# Side-chain swaps in a minibinder against molybdopterin oxidoreductase

The target is a bacterial molybdopterin oxidoreductase, or possibly one domain of it.

Target sequence: MSDLPALDRLTCVLCPVGCELEVRRDATGELEIHGNQCDKGVPFAIEEVLHPKRNLATSVPVRGTPAKMASVRLSGPVPREFVFPILAEIAKLRPEAPVRRGQVLIADVLGTGVDVIATRTVG

Starting binder sequence: QSLAELILKVAEKKGLTFDELEKFFDVIALAEEENPDKKDVKDAAKKVPALQDAIVDALDGISDDDDDDDGWEKFHKKLAKNLKNILNS

Predicted complex (target, then binder):
Amino acid sequence: MSDLPALDRLTCVLCPVGCELEVRRDATGELEIHGNQCDKGVPFAIEEVLHPKRNLATSVPVRGTPAKMASVRLSGPVPREFVFPILAEIAKLRPEAPVRRGQVLIADVLGTGVDVIATRTVG
Amino acid sequence: QSLAELILKVAEKKGLTFDELEKFFDVIALAEEENPDKKDVKDAAKKVPALQDAIVDALDGISDDDDDDDGWEKFHKKLAKNLKNILNS
Repeated sequence: MSDLPALDRLTCVLCPVGCELEVRRDATGELEIHGNQCDKGVPFAIEEVLHPKRNLATSVPVRGTPAKMASVRLSGPVPREFVFPILAEIAKLRPEAPVRRGQVLIADVLGTGVDVIATRTVG
Repeated sequence: QSLAELILKVAEKKGLTFDELEKFFDVIALAEEENPDKKDVKDAAKKVPALQDAIVDALDGISDDDDDDDGWEKFHKKLAKNLKNILNS
């Protein structure tokens, strides 16, 4: 038994202004968006609520160093349905040392426009 | 075995929902920060109760005095071991 939908807060990423958006549901369940300074902020916020995108963070073994693992993340969020397929692709990675922080390990993973990036230097 | 492979297998074995897996990723992102706050990681772990004990145990393996070492590497090694134990149980 939950309370009314909580207000969500999002940062609009469509321009350098970086509007802080507030999302709430009205009494009928419809979304209300506030804080946008341009027309694009409203559909952006609605899309994030209805089709939430997710980051991913995990690690992969590095070849050429004893028992070392490189942490990885996505360069940006992906649609929810891609999280498991992308994780499966990352599970196959065996990069050779050295791995540099910021190195792209998979470019445009599964056609999402998002890269898999190493977040720590190994080797 | 990569942490990615381990979490995929654990998610299948324990029947983790998509939301639970996403909360696990939040834990990993917090733990890999340059100066992670153990309290923040513990709080995030509460949101994935199926893995909470494994995560918290991995944090307790890192002393507050581990400023000479990379706490991420110690946390990662212990977490991977704990996930392997779940798979073998």

All structures here are computed, and every binding outcome is a prediction drawn from them, not a measurement.

## 1. A4L and E5D

Do A4L and E5D in the binder improve complementarity with the target?

Result: No, predicted binding worsens, so the starting design remains the template, the best design so far. Binder A4, in helix 1, nestles against target T58, I90 and A91 and hydrogen-bonds through its backbone to T58 and S59. Binder E5 forms a salt bridge with target R94. The mutant has no reliable pose. Leucine may crowd the site, or the shorter aspartate may fall short of the arginine.

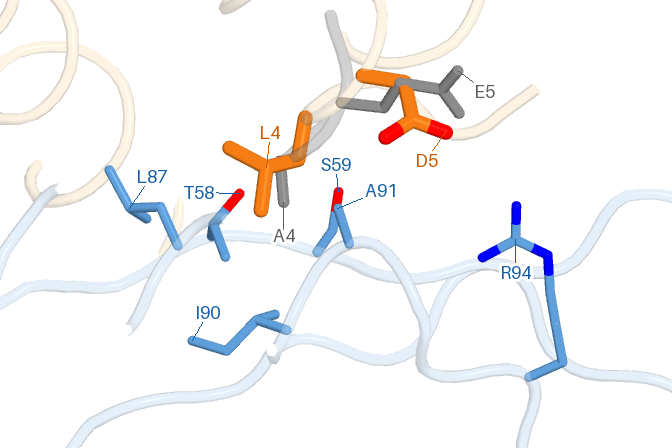
A4L and E5D near target T58, S59, I90, A91 and R94, with old side chains in gray, new ones in orange and target residues in blue. Here and below, any dashes link polar atoms that lie close in one sampled model; only those that persist from model to model count as bonds in the text.

## 2. D19E and D70M

Would D19E and D70M hurt how this binder sticks to the target?

Result: No, likely no real effect, and the template stays. In helix 2, binder D19 pairs with target R80, whereas E19 finds no lasting partner. Binder position 70 makes no stable contact as either residue. The lost salt bridge may be dispensable, or offset by new packing of binder W72 on target M69 and A70.

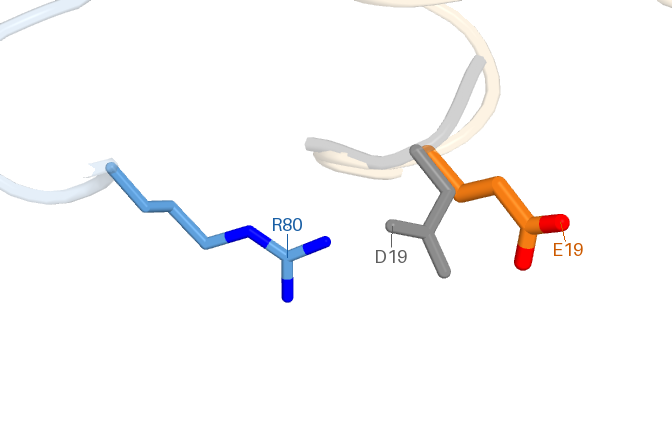
D19E beside target R80.

## 3. I7Y

Does I7Y strengthen the binder's hold on the target?

Result: No, binding is predicted to weaken, and the swap is dropped. Binder I7, in helix 1, makes a hydrophobic contact with target L87. With tyrosine, the complex cannot be modelled confidently, perhaps because the larger ring does not fit there.

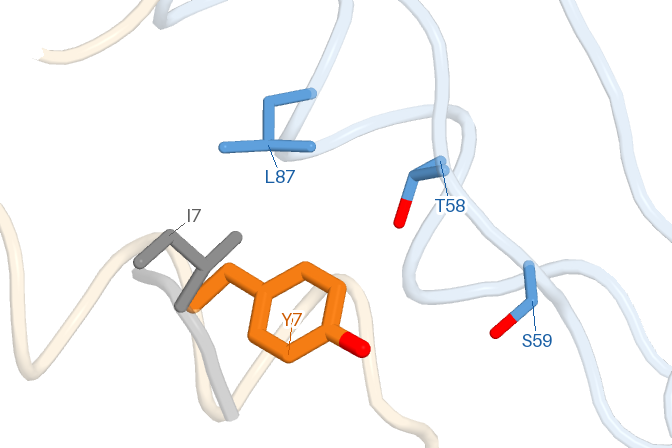
I7Y near target T58, S59 and L87.

## 4. S2N and E22Q

Do S2N and E22Q improve the fit at the interface?

Result: No, predicted binding is essentially unchanged, and neither is kept. Binder N2 retains serine's contact with target P61 and adds a hydrogen bond to the backbone of target A91. Binder Q22 trades a salt bridge with target R54 for a hydrogen bond to the backbone of target N55. Binder E5 also loses its salt bridge, so gains and losses may cancel.

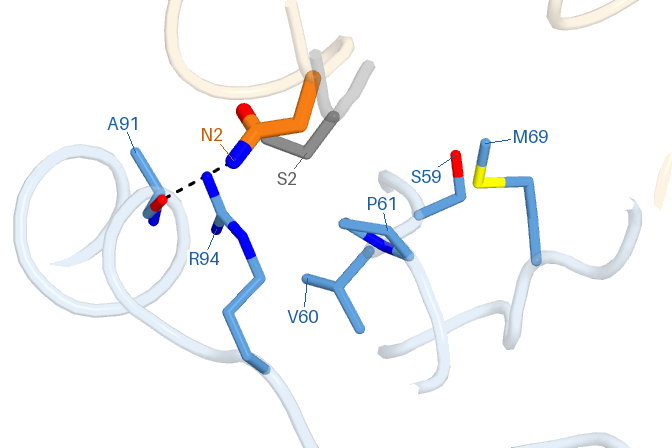
S2N near target P61, A91 and R94.

## 5. A4W and E73R

Would A4W and E73R hurt binding?

Result: Yes, they are predicted to hurt, and the template stays. No dependable pose emerges. Tryptophan is far bulkier than the alanine tucked against target T58 and I90. In helix 5, arginine puts a positive charge where binder E73 paired with target K68. Either crowding or repulsion could be responsible.

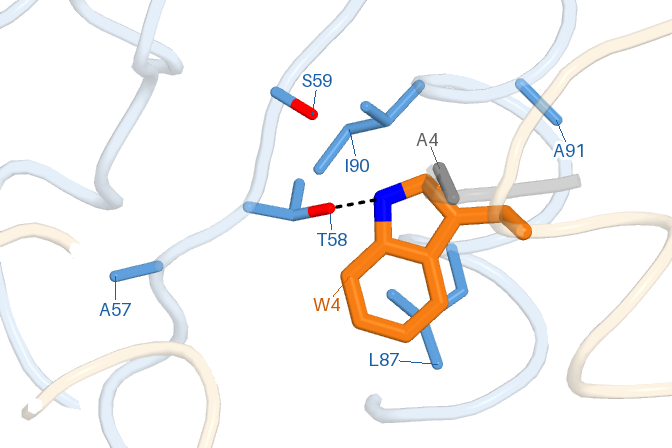
A4W among target T58, S59, L87, I90 and A91.

## 6. L3S and D19L

Do L3S and D19L tighten the binder's grip?

Result: No, the predicted grip loosens, and both are discarded. Binder L3 only grazes target T58, S59 and M69, while binder D19 pairs with target R80. The mutant's placement is uncertain. Mutant 2 lost that salt bridge without apparent cost, so the old contacts do not readily explain this outcome.

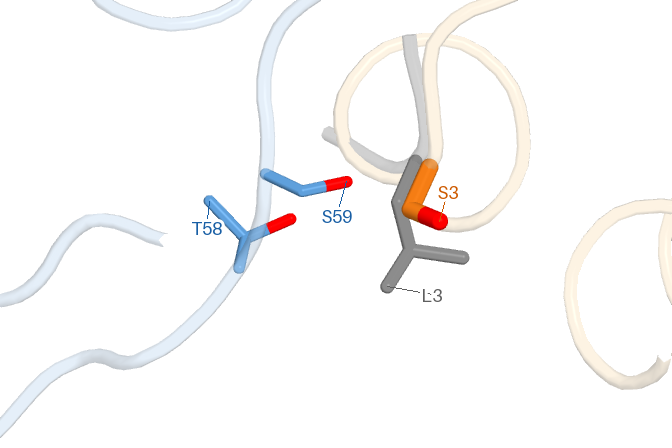
L3S overlaid on the template's pose, beside target T58 and S59.

## 7. L21T

Does L21T improve complementarity with the target?

Result: No, computed binding worsens, so leucine stays. Binder L21, in helix 2, rests against the ring of target F84, and the mutant yields no trustworthy pose. Threonine is shorter and more polar, and probably covers this hydrophobic surface poorly.

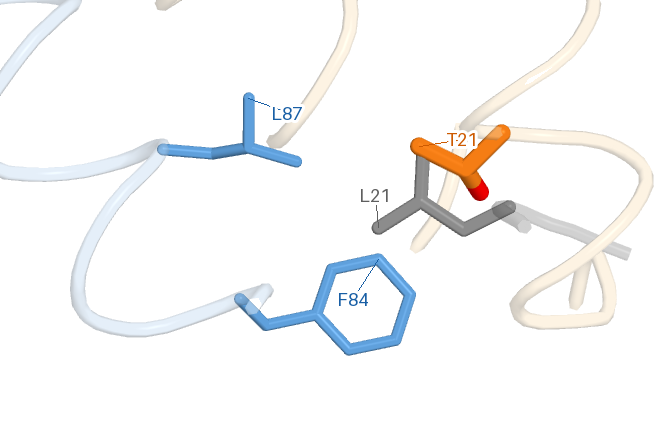
L21T near target F84 and L87.

## 8. A29E and E73D

Would A29E and E73D hurt how the binder sticks?

Result: No, they should help, actually, and this mutant becomes the template. Binder A29 only brushes target A57, whereas E29 reaches target N55 with a hydrogen bond. Binder D73 preserves the salt bridge to target K68. The backbones of binder L3 and D68 also gain hydrogen bonds, to target S59 and R120 respectively. The added polar contacts may explain the gain, but neither swap can be credited alone.

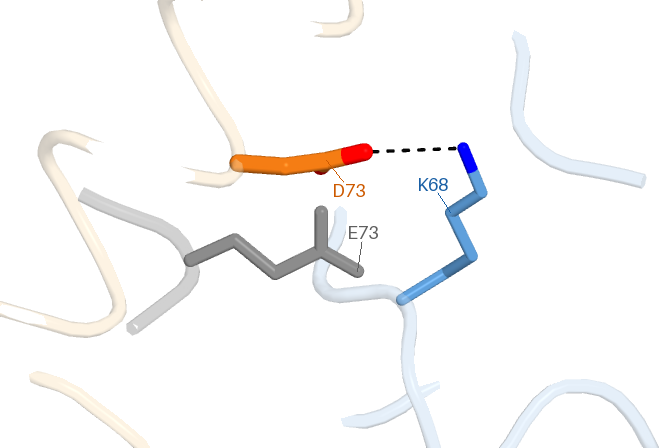
E73D beside target K68.

## 9. I28L and D73S

Do I28L and D73S strengthen the hold on the target?

Result: No, predicted binding stays roughly where it was, and neither is adopted. Binder L28 leans on target A57 just as isoleucine did. Binder S73 gives up the salt bridge and scarcely reaches target K68, while binder L3 and I7 also lose contacts. The contacts do not explain why these losses cost so little.

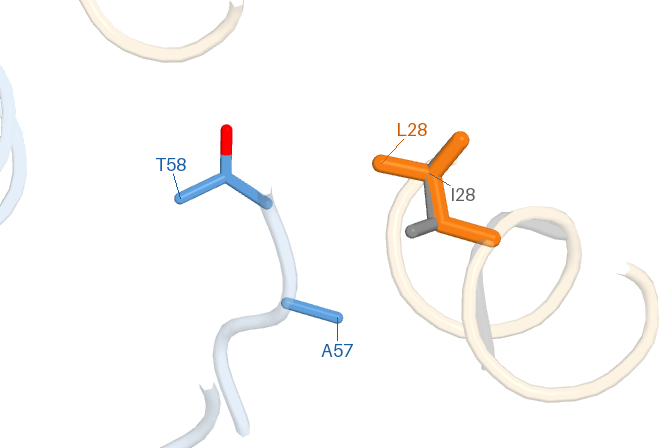
I28L near target A57 and T58, with the old binder overlaid on the new pose.

## 10. E5I and L8W

Do E5I and L8W make the two surfaces more complementary?

Result: No, modelled binding worsens, and the template stands. Binder E5 has only a glancing contact with target A91 in this template, but binder L8 sits against target F84, L87 and A88. The mutant has no convincing pose. Tryptophan may overfill that hydrophobic patch, though E5I could contribute too.

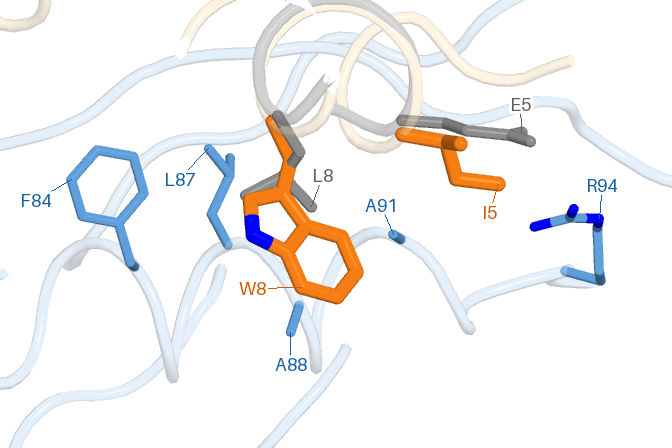
L8W and E5I near target F84, L87, A88, A91 and R94.

## 11. F18D and E22D

Would F18D and E22D hurt binding?

Result: No, they are expected to help, and both enter the template. Binder F18 lies against target R80 and F84. Aspartate keeps those contacts and adds salt bridges to target R54 and R80. Binder E22, which in the outgoing template only skims target K53, becomes a D22 that contacts target R54 and hydrogen-bonds to the backbone of N55. Short acidic side chains seem to suit this arginine-rich area.

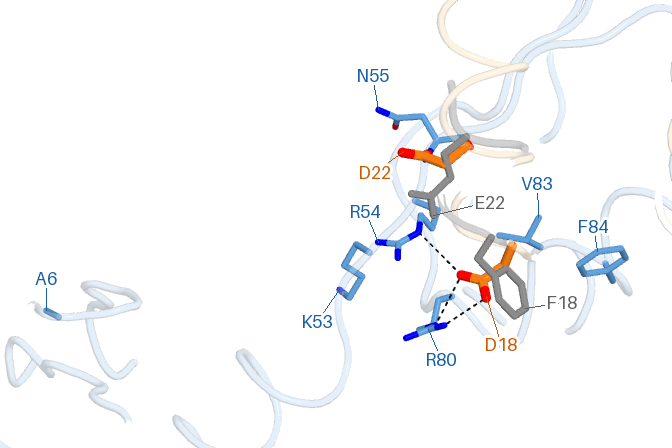
F18D and E22D near target R54, N55, R80 and F84.

## 12. A4K

Does A4K strengthen the binder's hold?

Result: No, predicted binding becomes much weaker, so alanine stays. No credible pose remains. Lysine would put a long, charged chain where binder A4 fits closely against target T58, I90 and A91. Together with the leucine and tryptophan mutants, this suggests that room here is limited.

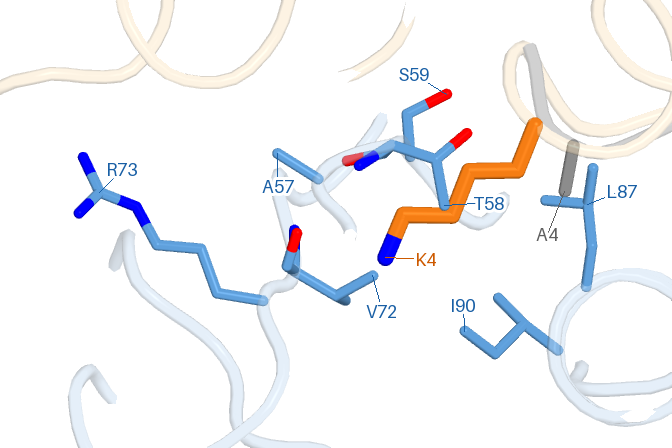
A4K overlaid on the template's pose, among target T58, S59, L87 and I90.

## 13. F25T

Does F25T improve complementarity at the interface?

Result: Yes, predicted binding improves, and the swap is carried forward. Binder F25, in helix 2, contacts hydrophobic target L56, V83 and L87. Threonine instead lies along target N55, L56 and A57 and hydrogen-bonds to the backbones of N55 and A57. Binder L21 gains contact with target V83. A small hydroxyl side chain apparently serves this stretch of target backbone better than a large ring.

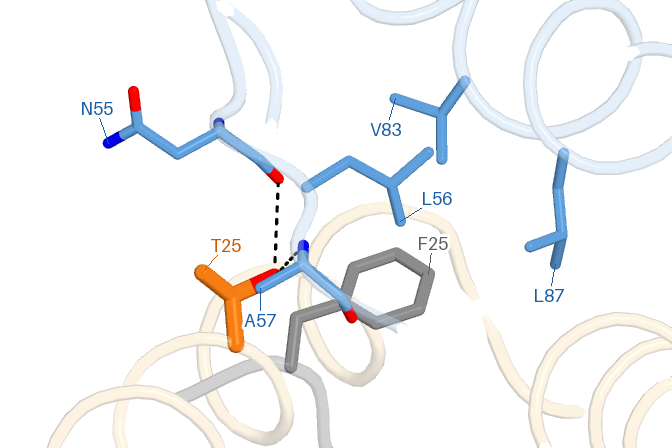
F25T near target N55, L56, A57, V83 and L87.

## 14. D18F and W72F

Would D18F and W72F hurt how the binder sticks?

Result: Yes, they are predicted to hurt badly, and both are rejected. Binder F18 touches target R80 and F84 but cannot form aspartate's salt bridges to R54 and R80. Binder F72 still contacts target S71 and R120 but, lacking tryptophan's ring NH, loses the hydrogen bond to the backbone of target M69. Both losses may contribute.

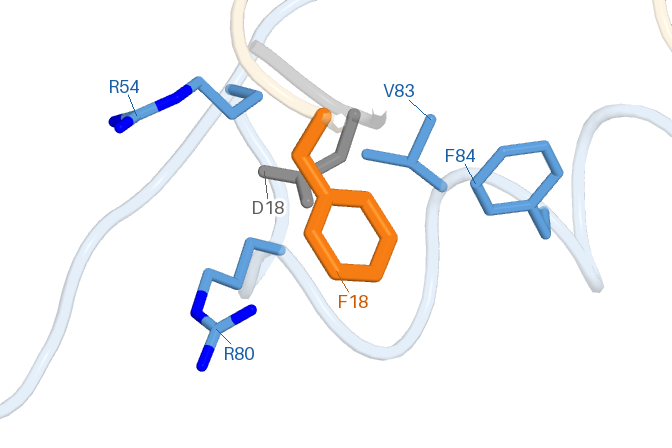
D18F among target R54, R80, V83 and F84.

## 15. A4T

Does A4T strengthen the hold on the target?

Result: No, computed binding stays about level, and the template keeps alanine. Binder T4 retains the contacts with target T58, I90 and A91, adds L87, and hydrogen-bonds to T58 and the backbone of S59. Neighboring binder L3 loses its contacts with target S59. Threonine seems small enough to fit where leucine, tryptophan and lysine may not.

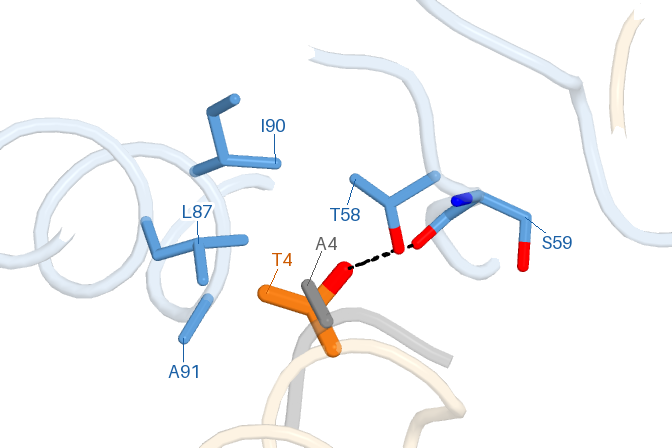
A4T among target T58, S59, L87, I90 and A91.

## 16. E29L

Does E29L improve the fit with the target?

Result: No, predicted binding is about the same, so glutamate stays. In this template binder E29 no longer bonds to target N55 and only grazes target A57 and R73. Leucine packs against both, but binder D18 and W72 each lose a contact. Position 29 appears tolerant.

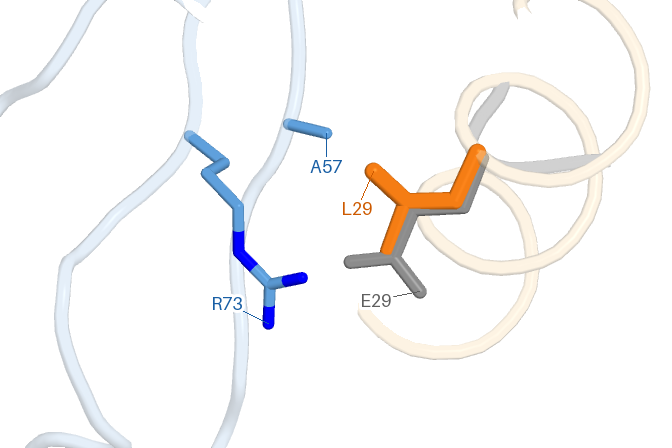
E29L beside target A57 and R73.

## 17. E32D and H76N

Would E32D and H76N hurt binding?

Result: No, they should actually help, and the mutant becomes the template. Binder D32, in helix 2, trades glutamate's hydrogen bond to target T119 for one to S71. It keeps its backbone hydrogen bond to target R120 and adds a salt bridge there. Binder N76, like histidine, bonds to target S59 and contacts M69. The new salt bridge is a plausible cause, though the swaps are not tested separately.

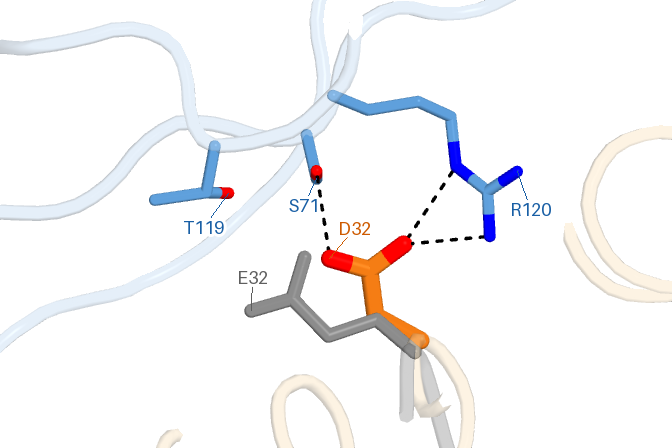
E32D near target S71, T119 and R120.

## 18. D18F

Does D18F on its own strengthen the binder's hold?

Result: No, binding is predicted to weaken, so aspartate stays. Binder F18 rests on target R80 and F84 but forfeits the salt bridges to R54 and R80. New salt bridges from binder D19 to target R54 and from binder D69 to target R120 do not make up the difference. This single swap supports the value of an acid at position 18.

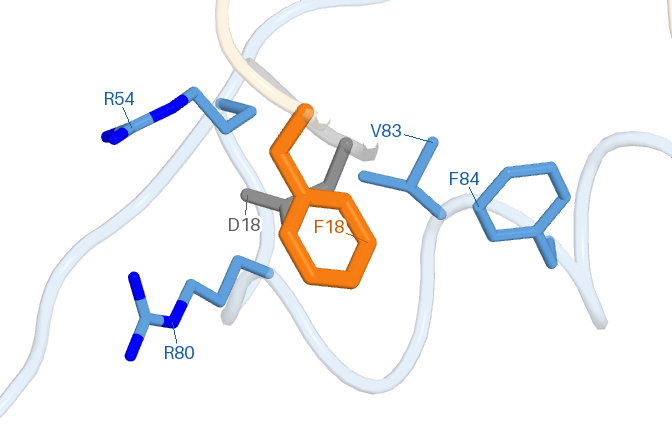
D18F near target R54, R80, V83 and F84.

## 19. D73S

Does D73S on its own improve complementarity?

Result: No, predicted binding worsens sharply, and the template stands. Binder D73 forms a salt bridge with target K68 and a hydrogen bond to the backbone of target M69. With serine, no reliable pose is found. The same swap is tolerated in mutant 9, but there it accompanies I28L, and that template's D73 lacks the bond to M69. Its importance therefore seems to depend on the surrounding design.

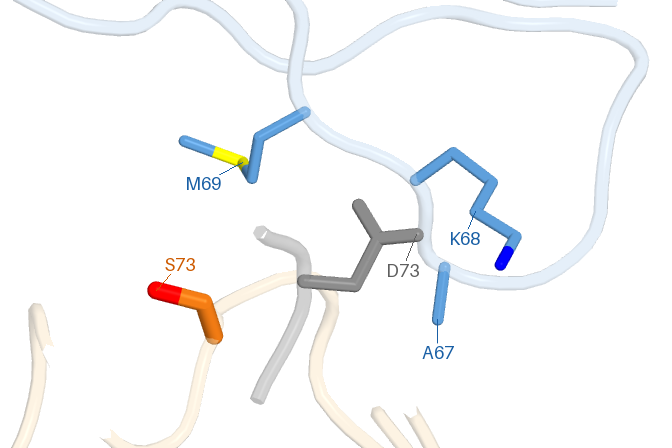
D73S near target A67, K68 and M69.

## The best design

Mutant 17 is the best overall, carrying F18D, E22D, F25T, A29E, E32D, E73D and H76N. Its interface is modelled confidently, and its predicted binding is far better than the starting design's.

Final binder sequence: QSLAELILKVAEKKGLTDDELDKFTDVIELADEENPDKKDVKDAAKKVPALQDAIVDALDGISDDDDDDDGWDKFNKKLAKNLKNILNS

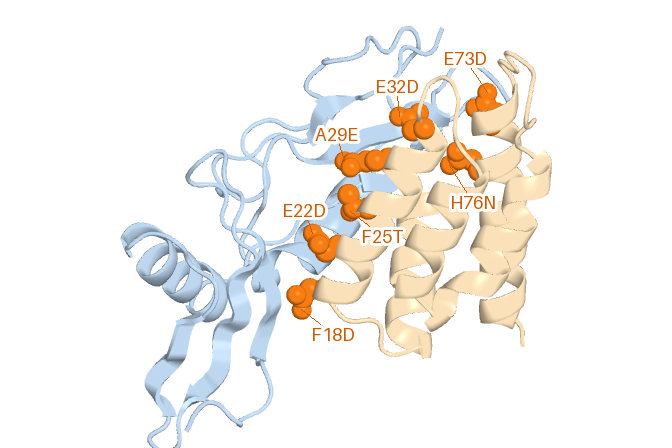
The whole final complex, with the target in pale blue, the binder in pale orange and side chains that differ from the start as orange spheres.

## What this target wants from a binder

The predictions favor a small residue, alanine or threonine, at binder position 4, against target T58, S59 and I90. They favor aliphatic side chains at binder 7, 8 and 21, around the hydrophobic target helix bearing V83, F84 and L87. At binder 25, they prefer threonine, which bonds to the target backbone from N55 to A57.

The preferred design meets the target's positive charges with aspartates: binder D18 with target R54 and R80, binder D32 with target R120, and binder D73 with target K68. Binder D22 bonds to the backbone of target N55, while binder W72 and N76 supply packing and hydrogen bonds around target S59, M69 and S71. Single swaps support D18 and D73 directly, whereas the evidence for D22, D32, W72 and N76 comes from pairs.

The predictions argue against large side chains at binder 4, tyrosine at 7, threonine at 21 and probably tryptophan at 8. They also discourage returning to phenylalanine at 18 or 25 and, in the final design, removing the acid at 73.